# Shaping a nanobody against a head decoration protein

Our target is the head decoration protein from an Ignavibacteriota bacterium, or possibly one domain of it.

Target sequence: MSVNPTYNPLNRRAIKFTEDVGRFKFVGYDGKKTGDGELAAGVTEHSFNNGDDGSVITAGTALMMIKAQLTAGTLLKSDLAGDAIAAVQTGDFVLAVLPQDVSANTLAEIELAKFKL

Starting nanobody, numbered sequentially rather than by an antibody scheme: QVQLVESGGGLVQAGGSLRLSCAASGNISRLNVVGWYRQTPGSQRELVATIVNYYKPGAGNTNYVDSVKGRFTISGDNAKNTVYLQMSSLKPEDTAVYYCNLLQIDLSYGRVDSYWGQGTQVTVSS

Backbone model:
């Protein structure tokens, strides 16, 4: 088991969760995991249950599980489960930039951004 | 303030090649994304390829949509503030107006400024 990487949150906001959401997930403003290519409010640092008042990281860096082998500079979006995947399609909301090369299935620091391709 | 000028479009027979250029003027941020988009009448602009410059210009991360992989190459020349799209093995379905987009990104403030060129026509005849 490796040591978790460091990260540097610069801002957070309160979110009312409207479903159960695990840690390290993109979450929409509606309190649900972000859908495929959709805009997120931020990233969870902890697990939350439906009905919880919790928080998400909105700026700086956060941790997310990177499922595929990706290289530095990869633009990241949410998949259907709120997990980070490469953003390559017109209309994808980019939610982060990957600052370093990452092997598959690695918990990694990501730099938060918000813009649409 | 940044201005983008595309060039290099034209008429070419299927199987041919073209190189598009996107020249930028003004101050370009260290973190930026240049994208080539294309548009046919009646459709929205469609992303074709991106190059992400992440603090080390010229070694940017590139991505392509599946329909152009292996045929198109995006590259940059930082000395000229220019990004290229080398198009090979062109097909009639590649016919479109091609647009260059520059996203200037300031992660400290979450600010993204977007700039577009006016487009260059590419026509591929069969």
């Amino acid at each position: 088991m490796s040591v978790n990487p460091t990260y540097n949150p610069l801002n957070r906001r309160a979110i009312k969760f409207t479903e159960d959401v695990g840690r390290f997930k993109f979450v929409g403003y509606d309190g649900k995991k972000t859908g495929d290519g959709e805009l997120a409010a931020g990233v969870t640092e902890h697990s939350f249950n439906n009905g919880d008042d919790g928080s998400v990281i909105t700026a700086g860096t956060a941790l997310m599980m990177i499922k595929a082998q990706l290289t530095a500079g990869t633009l990241l979006k949410s998949d259907l489960a709120g997990d980070a995947i490469a953003a390559v399609q017109t209309g994808d909301f980019v939610l982060a930039v990957l600052p370093q090369d990452v092997s598959a299935n690695t918990l990694a620091e990501i730099e938060l951004a918000k813009f649409k391709l | 303030q940044v201005q983008l000028v595309e060039s290099g479009g034209g008429l070419v027979q299927a199987g041919g090649s073209l190189r598009l250029s996107c020249a930028a003027s003004g101050n370009i941020s260290r973190l930026n994304v240049v994208g080539w988009y294309r548009q046919t009448p009646g459709s929205q602009r469609e992303l074709v390829a991106t190059i992400v410059n992440y603090y080390k210009p010229g070694a940017g991360n590139t991505n392509y949509v599946d329909s152009v992989k292996g045929r198109f190459t995006i590259s940059g020349d930082n000395a000229k503030n220019t990004v290229y799209l080398q198009m090979s093995s062109l097909k009639p379905e590649d016919t479109a107006v091609y647009y260059c987009n520059l996203l200037q990104i300031d992660l400290s403030y979450g600010r993204v400024d977007s700039y577009w060129g006016q487009g260059t026509q590419v026509t591929v005849s069969s």

Every structure and every gain or loss in binding here is a computed prediction, not a measurement.

## 1. Tyr54Ile and Leu103His

We begin with Tyr54Ile in the binder's CDR2 and Leu103His in its CDR3, and the modelled interaction gets much stronger. Ile54 gives up tyrosine's hydrogen bond to target Glu111 and its contact with Val97, settling against target Ala72, Gly73 and Pro99. His103, like leucine, rests on target Phe115, which binder Val33 now reaches too. We cannot divide the credit, and both changes enter the running best.

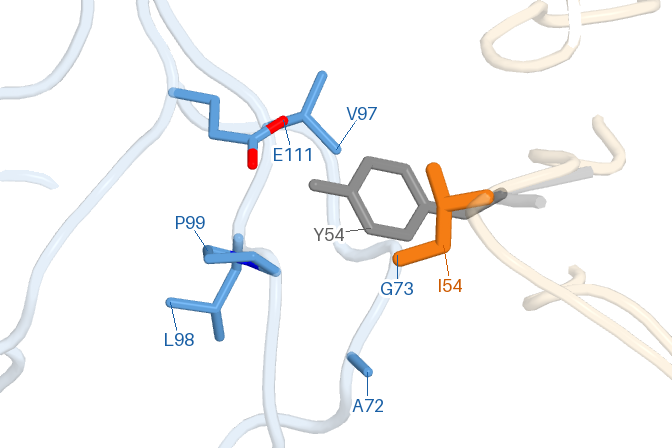
Tyr54Ile near target Ala72, Gly73, Pro99 and Glu111, with the old side chain gray, the new one orange and target residues blue. These views use one predicted model apiece and draw its polar contacts as dashes; some don't hold up in repeat predictions, and the text doesn't count them.

## 2. Ile105Ala and Leu107Met

Next come Ile105Ala and Leu107Met, both in CDR3, giving a much weaker modelled interaction. Alanine loses isoleucine's hold on target Ala113, while methionine leaves target Glu111 and only grazes Gly60. Binder Ile54 also comes away from target Gly73. Lost packing is the likely cost, and we keep the running best.

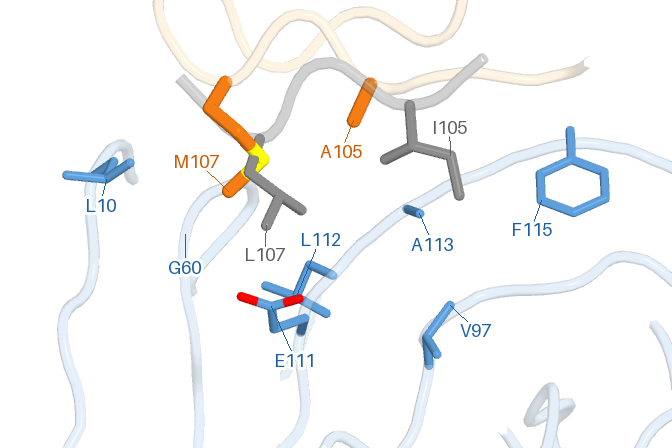
Leu107Met and Ile105Ala, with target Gly60, Glu111, Ala113 and Phe115.

## 3. Ile54Val and Ile105Thr

With Ile54Val and Ile105Thr, the modelled interaction weakens sharply. Val54 is just one carbon smaller, yet it has no lasting contact where isoleucine met target Ala72, Gly73 and Pro99. Thr105, smaller and more polar, merely brushes target Leu112 and Ala113. Either side chain may be too short for its site, and neither is kept.

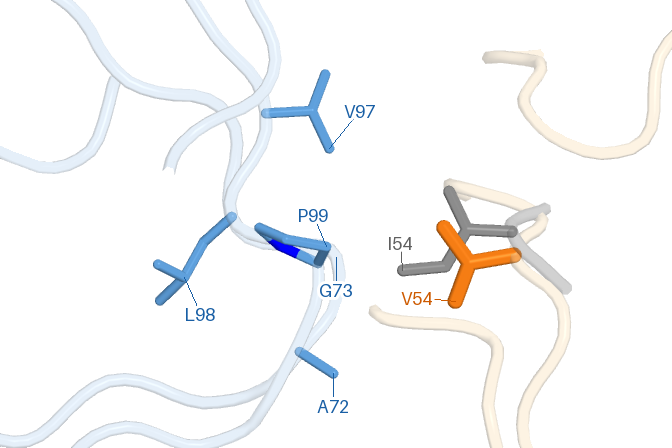
Ile54Val beside target Ala72, Gly73 and Pro99.

## 4. Leu107Val

Leu107Val, on its own, makes the modelled interaction stronger. Both side chains lie against target Glu111, so the contacts do not explain the gain. Valine branches closer to the backbone and might steady this part of CDR3, but that is a guess. Val107 joins the running best.

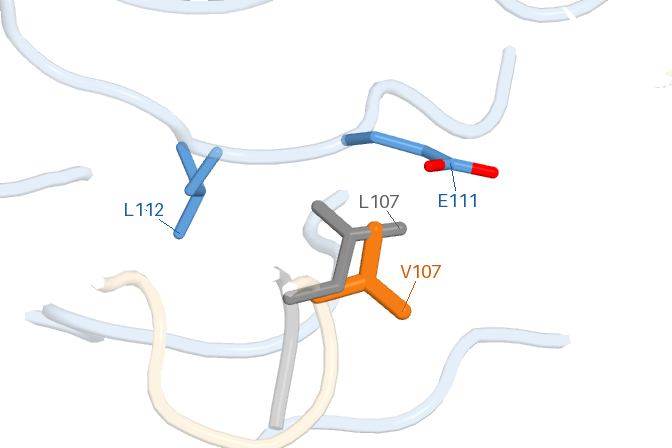
Leu107Val next to target Glu111 and Leu112.

## 5. Val52Asn, Lys56Ile and Ile105Met

Now take Val52Asn and Lys56Ile in CDR2, together with Ile105Met. The modelled interaction is far weaker, and the binder cannot be placed reliably on the target. Beforehand, Val52 sat against target Gly73 and Leu75, Ile105 met target Ala113, and Lys56 had no stable partner. That casts suspicion on positions 52 and 105, though we have no trustworthy new contacts to check. We drop the variant.

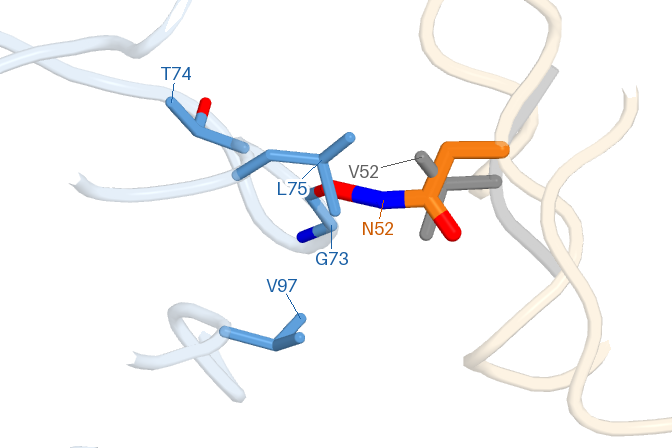
Val52Asn with target Gly73, Thr74, Leu75 and Val97.

## 6. Val33Thr and Gly110Ser

Pairing Val33Thr in CDR1 with Gly110Ser in CDR3 weakens the modelled interaction greatly. Thr33 keeps target Leu75, loses Phe115 and forms a hydrogen bond to the Gly73 backbone. Ser110 bonds to target Glu111, where glycine only skimmed Ala59.

But notice that the whole binder shifts. Despite fresh contacts elsewhere, binder Tyr37, Leu47 and Val52 lose their packing against target Leu117, Thr90 and Leu75, respectively. The new hydrogen bonds apparently cannot repay those losses, and the running best stands.

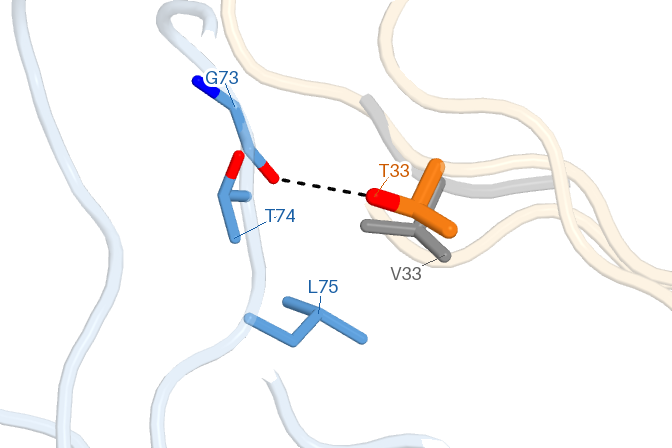
Val33Thr near target Gly73, Thr74 and Leu75, with the old binder laid onto the new pose.

## 7. His103Leu, Val107Pro and Ser108Asn

This variant combines His103Leu, Val107Pro and Ser108Asn, and the modelled interaction gets weaker. Leu103 still meets target Phe115, but binder Val33 no longer does, reversing what we saw when histidine arrived. Pro107 has only a glancing contact with target Gly60 and Glu111, and position 108 remains at the fringe of target Leu10. Looser packing around Phe115 or Glu111 could be responsible. We keep none of these changes.

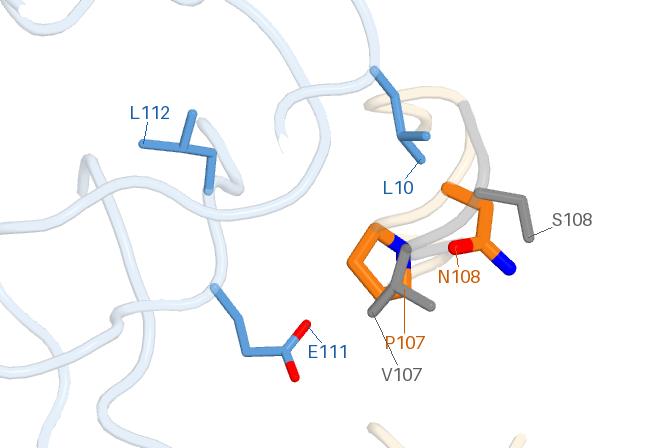
Val107Pro and Ser108Asn, with target Leu10, Glu111 and Leu112.

## 8. Val107Thr

What about Val107Thr alone? The modelled interaction stays about the same. Threonine has valine's branched shape, with a hydroxyl replacing a methyl, and it only brushes target Leu10 and Glu111. Close packing on Glu111 therefore seems dispensable here, and shape may matter more. Valine stays.

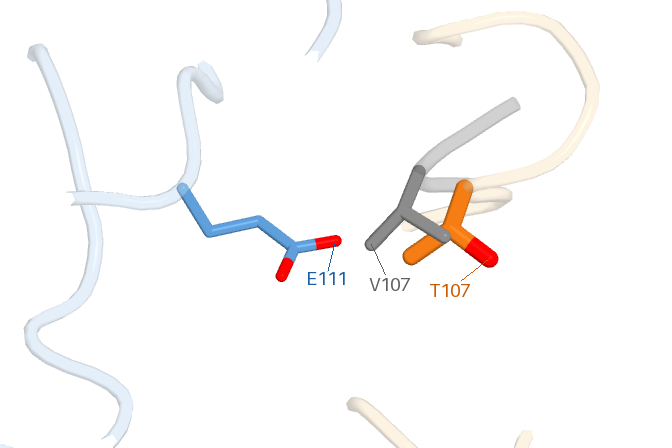
Val107Thr beside target Glu111.

## 9. Val107Ile

Val107Ile leaves the modelled interaction essentially unchanged. Isoleucine keeps the contact with target Glu111 and also reaches Gly60, to no evident benefit. Valine, threonine and isoleucine all branch at the beta carbon and fare alike, which fits our guess about steadying the loop. The running best retains Val107.

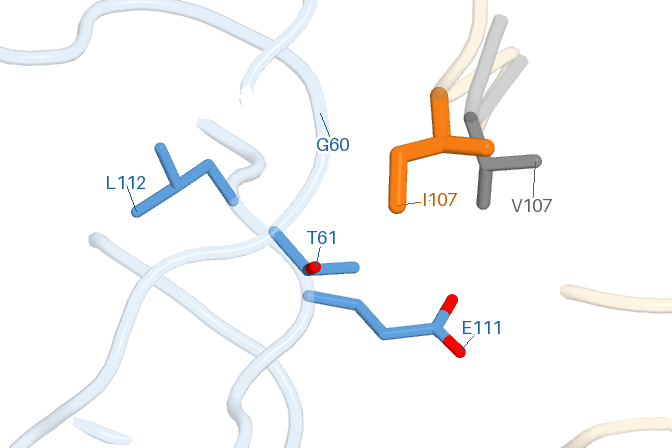
Val107Ile among target Gly60, Thr61, Glu111 and Leu112.

## 10. Val52Lys, Ile54Met and Tyr55Ile

Back in CDR2, Val52Lys, Ile54Met and Tyr55Ile make the modelled interaction much weaker. No dependable binding arrangement emerges. In the running best, Val52 and Ile54 cover target Ala72, Gly73 and Leu75 between them, while Tyr55 just reaches target Glu111. A long, charged lysine plausibly fits poorly beside Leu75, but the other changes may contribute. We set all three aside.

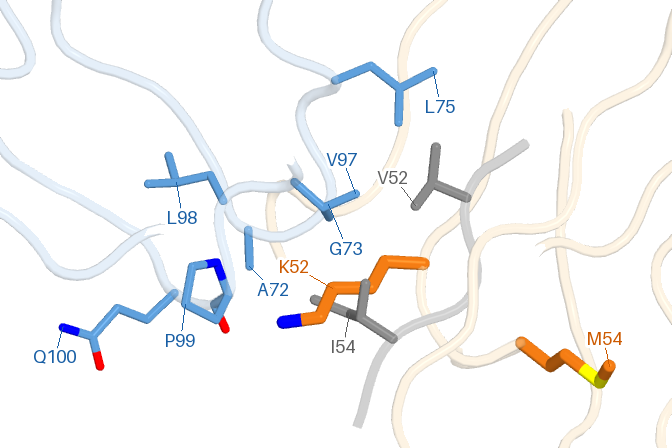
Val52Lys and Ile54Met, with target Ala72, Gly73, Leu75 and Pro99.

## 11. Val33Thr and Tyr55His

When Val33Thr comes with Tyr55His, the modelled interaction is far weaker. Thr33 again trades target Phe115 for a hydrogen bond to the Gly73 backbone, and His55 loses tyrosine's faint contact with target Glu111. The binder shifts, gaining contacts through its Arg30 and Leu31, while its Tyr37, Val52 and Ile54 part from target Leu117, Leu75 and Ala72, respectively.

Both Thr33 variants move, which suggests that the hydroxyl encourages a less favorable placement, although neither isolates it. We keep the running best.

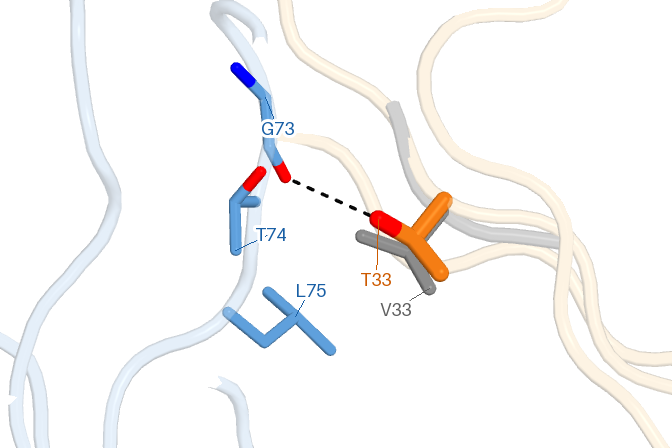
Val33Thr beside target Gly73, Thr74 and Leu75, with the old binder superimposed on the new pose.

## 12. Val52Thr, Tyr55Phe and Tyr109Phe

Here we have Val52Thr, Tyr55Phe and Tyr109Phe, and the modelled interaction holds about level. Thr52 preserves valine's packing against target Gly73 and Leu75 and adds a hydrogen bond to the Gly73 backbone. The rings at 55 and 109 still only graze target Glu111 and Ala59, respectively. The added bond brings no net gain in this combination, so nothing carries forward.

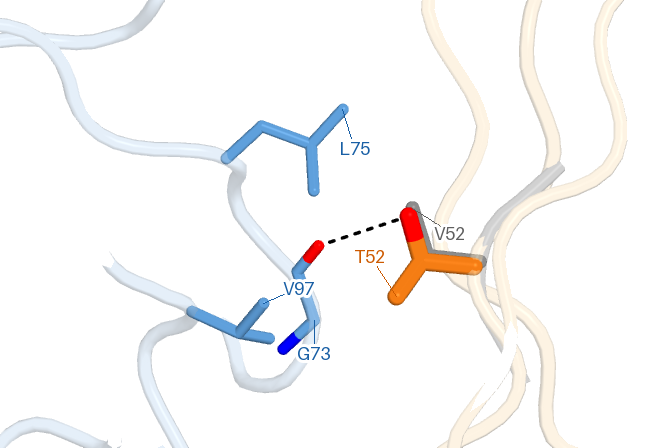
Val52Thr with target Gly73, Leu75 and Val97.

## 13. Val52Thr, Ile54Lys and Gln104Asn

Combining Val52Thr, Ile54Lys and Gln104Asn strengthens the modelled interaction. Lys54 leaves isoleucine's place against target Ala72 and Gly73 to form a salt bridge with target Glu111. Thr52 bonds to the backbone of target Gly73 but no longer packs against Leu75. Position 104 has no lasting target contact before or after.

The charge pairing is an attractive explanation, though no variant tests it alone. All three changes enter the running best.

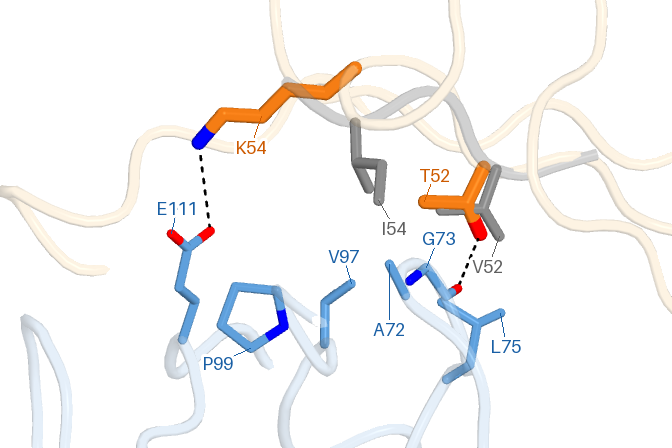
Ile54Lys and Val52Thr, with target Ala72, Gly73, Leu75 and Glu111.

## 14. Thr52His, Ile105Leu and Val107Ala

Thr52His, Ile105Leu and Val107Ala together produce a much weaker modelled interaction. His52 reaches target Val97 but loses the hydrogen bond to Gly73, and Leu105 adds target Phe115 to its Ala113 contact. Ala107 keeps the backbone hydrogen bond that Val107 now makes with target Gly60, but loses the packing against Gly60 and Glu111.

Binder Asn61 also loses its hydrogen bond to target Thr71 and its packing against Ala72, perhaps because the bulkier histidine disturbs that region. We discard the variant.

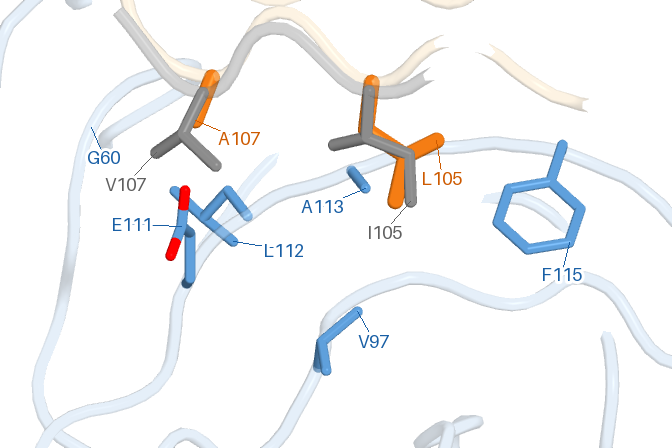
Val107Ala and Ile105Leu, with target Gly60, Glu111, Ala113 and Phe115.

## 15. Ile105Phe

The single change Ile105Phe leaves the modelled interaction far weaker. Locally the ring looks appealing, since it reaches target Val97 and Phe115 as well as Ala113. However, binder Val107 loses both its backbone bond to target Gly60 and its packing against Gly60 and Glu111. The larger side chain seems to win its contacts at the expense of the neighboring loop, so isoleucine stays.

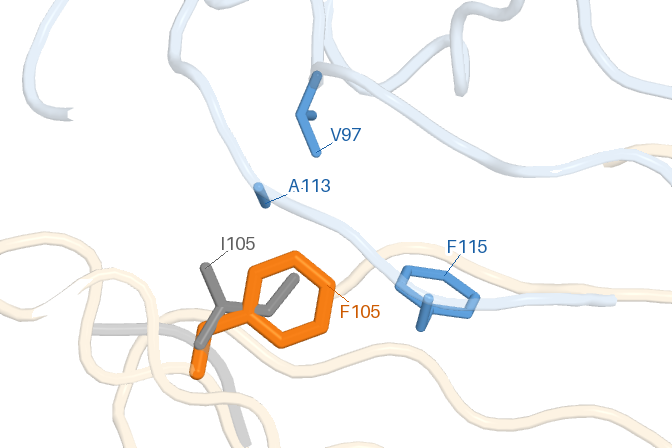
Ile105Phe against target Val97, Ala113 and Phe115.

## 16. Leu31Asp and Val107Glu

With Leu31Asp in CDR1 and Val107Glu in CDR3, the modelled interaction gets weaker. Leu31 hardly met target Glu111, while Val107 lay against it and bonded to target Gly60. Both replacements put negative charge near that glutamate, and the Gly60 bond disappears. Repulsion is a likely contributor, and neither change is kept.

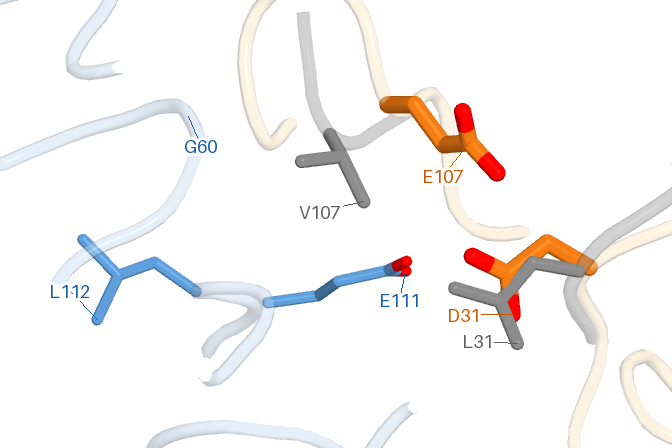
Val107Glu and Leu31Asp around target Gly60, Glu111 and Leu112.

## 17. His103Phe

His103Phe makes no appreciable difference to the modelled interaction. Either ring rests on target Phe115, and binder Ile105 now touches that residue too. Histidine's polar nitrogens therefore appear unnecessary here, but without a gain the running best keeps His103.

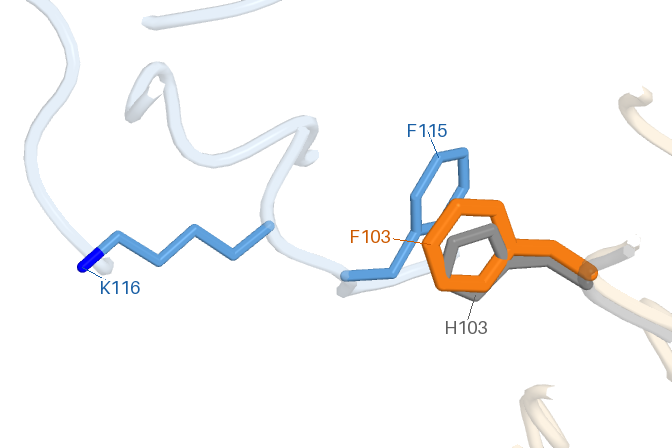
His103Phe beside target Phe115 and Lys116.

## What this target wants from a binder

The overall best is variant 13, whose modelled interaction is much stronger than that of the starting nanobody. Relative to the start, it carries Val52Thr, Tyr54Lys, Leu103His, Gln104Asn and Leu107Val.

Final sequence: QVQLVESGGGLVQAGGSLRLSCAASGNISRLNVVGWYRQTPGSQRELVATITNKYKPGAGNTNYVDSVKGRFTISGDNAKNTVYLQMSSLKPEDTAVYYCNLHNIDVSYGRVDSYWGQGTQVTVSS

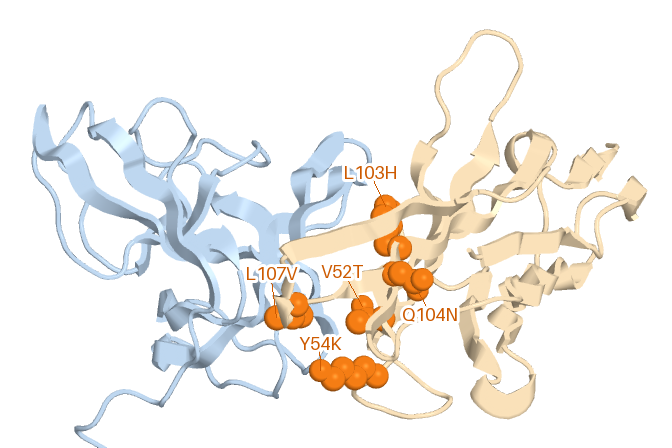
The whole final complex, with the target pale blue, the binder pale orange and side chains that differ from the start as orange spheres.

The predictions favor a largely nonpolar interface with a few well-placed polar partners. In the binder's CDR2, that means a small, branched valine or threonine at 52 against target Gly73, and lysine at 54 facing target Glu111. In this confidently predicted complex, binder Tyr55 covers target Ala72, Gly73, Val97 and Pro99 and hydrogen-bonds to Glu111, much as Tyr54 did at the start.

Along the target strand from Glu111 to Phe115, the predictions favor a ring at binder position 103, isoleucine at 105 and a beta-branched residue at 107, whose backbone can bond to target Gly60. Every variant replacing Ile105 has a much weaker modelled interaction, though only phenylalanine is tested alone. Valine is favored at binder position 33, bridging target Leu75 and Phe115.

Unchanged binder residues complete the interface: Val112 meets target Ala113 and Phe115, while framework Tyr37, Leu47, Asn61 and Asn63 engage target Leu117, Thr90, Thr71 and Val88, respectively. Their alternatives remain untested.

The predictions argue against acidic side chains near target Glu111 and a bulky ring at binder position 105, and more tentatively against larger residues at 52 or a hydroxyl at 33. Above all, they favor new contacts that leave the rest of the binder seated.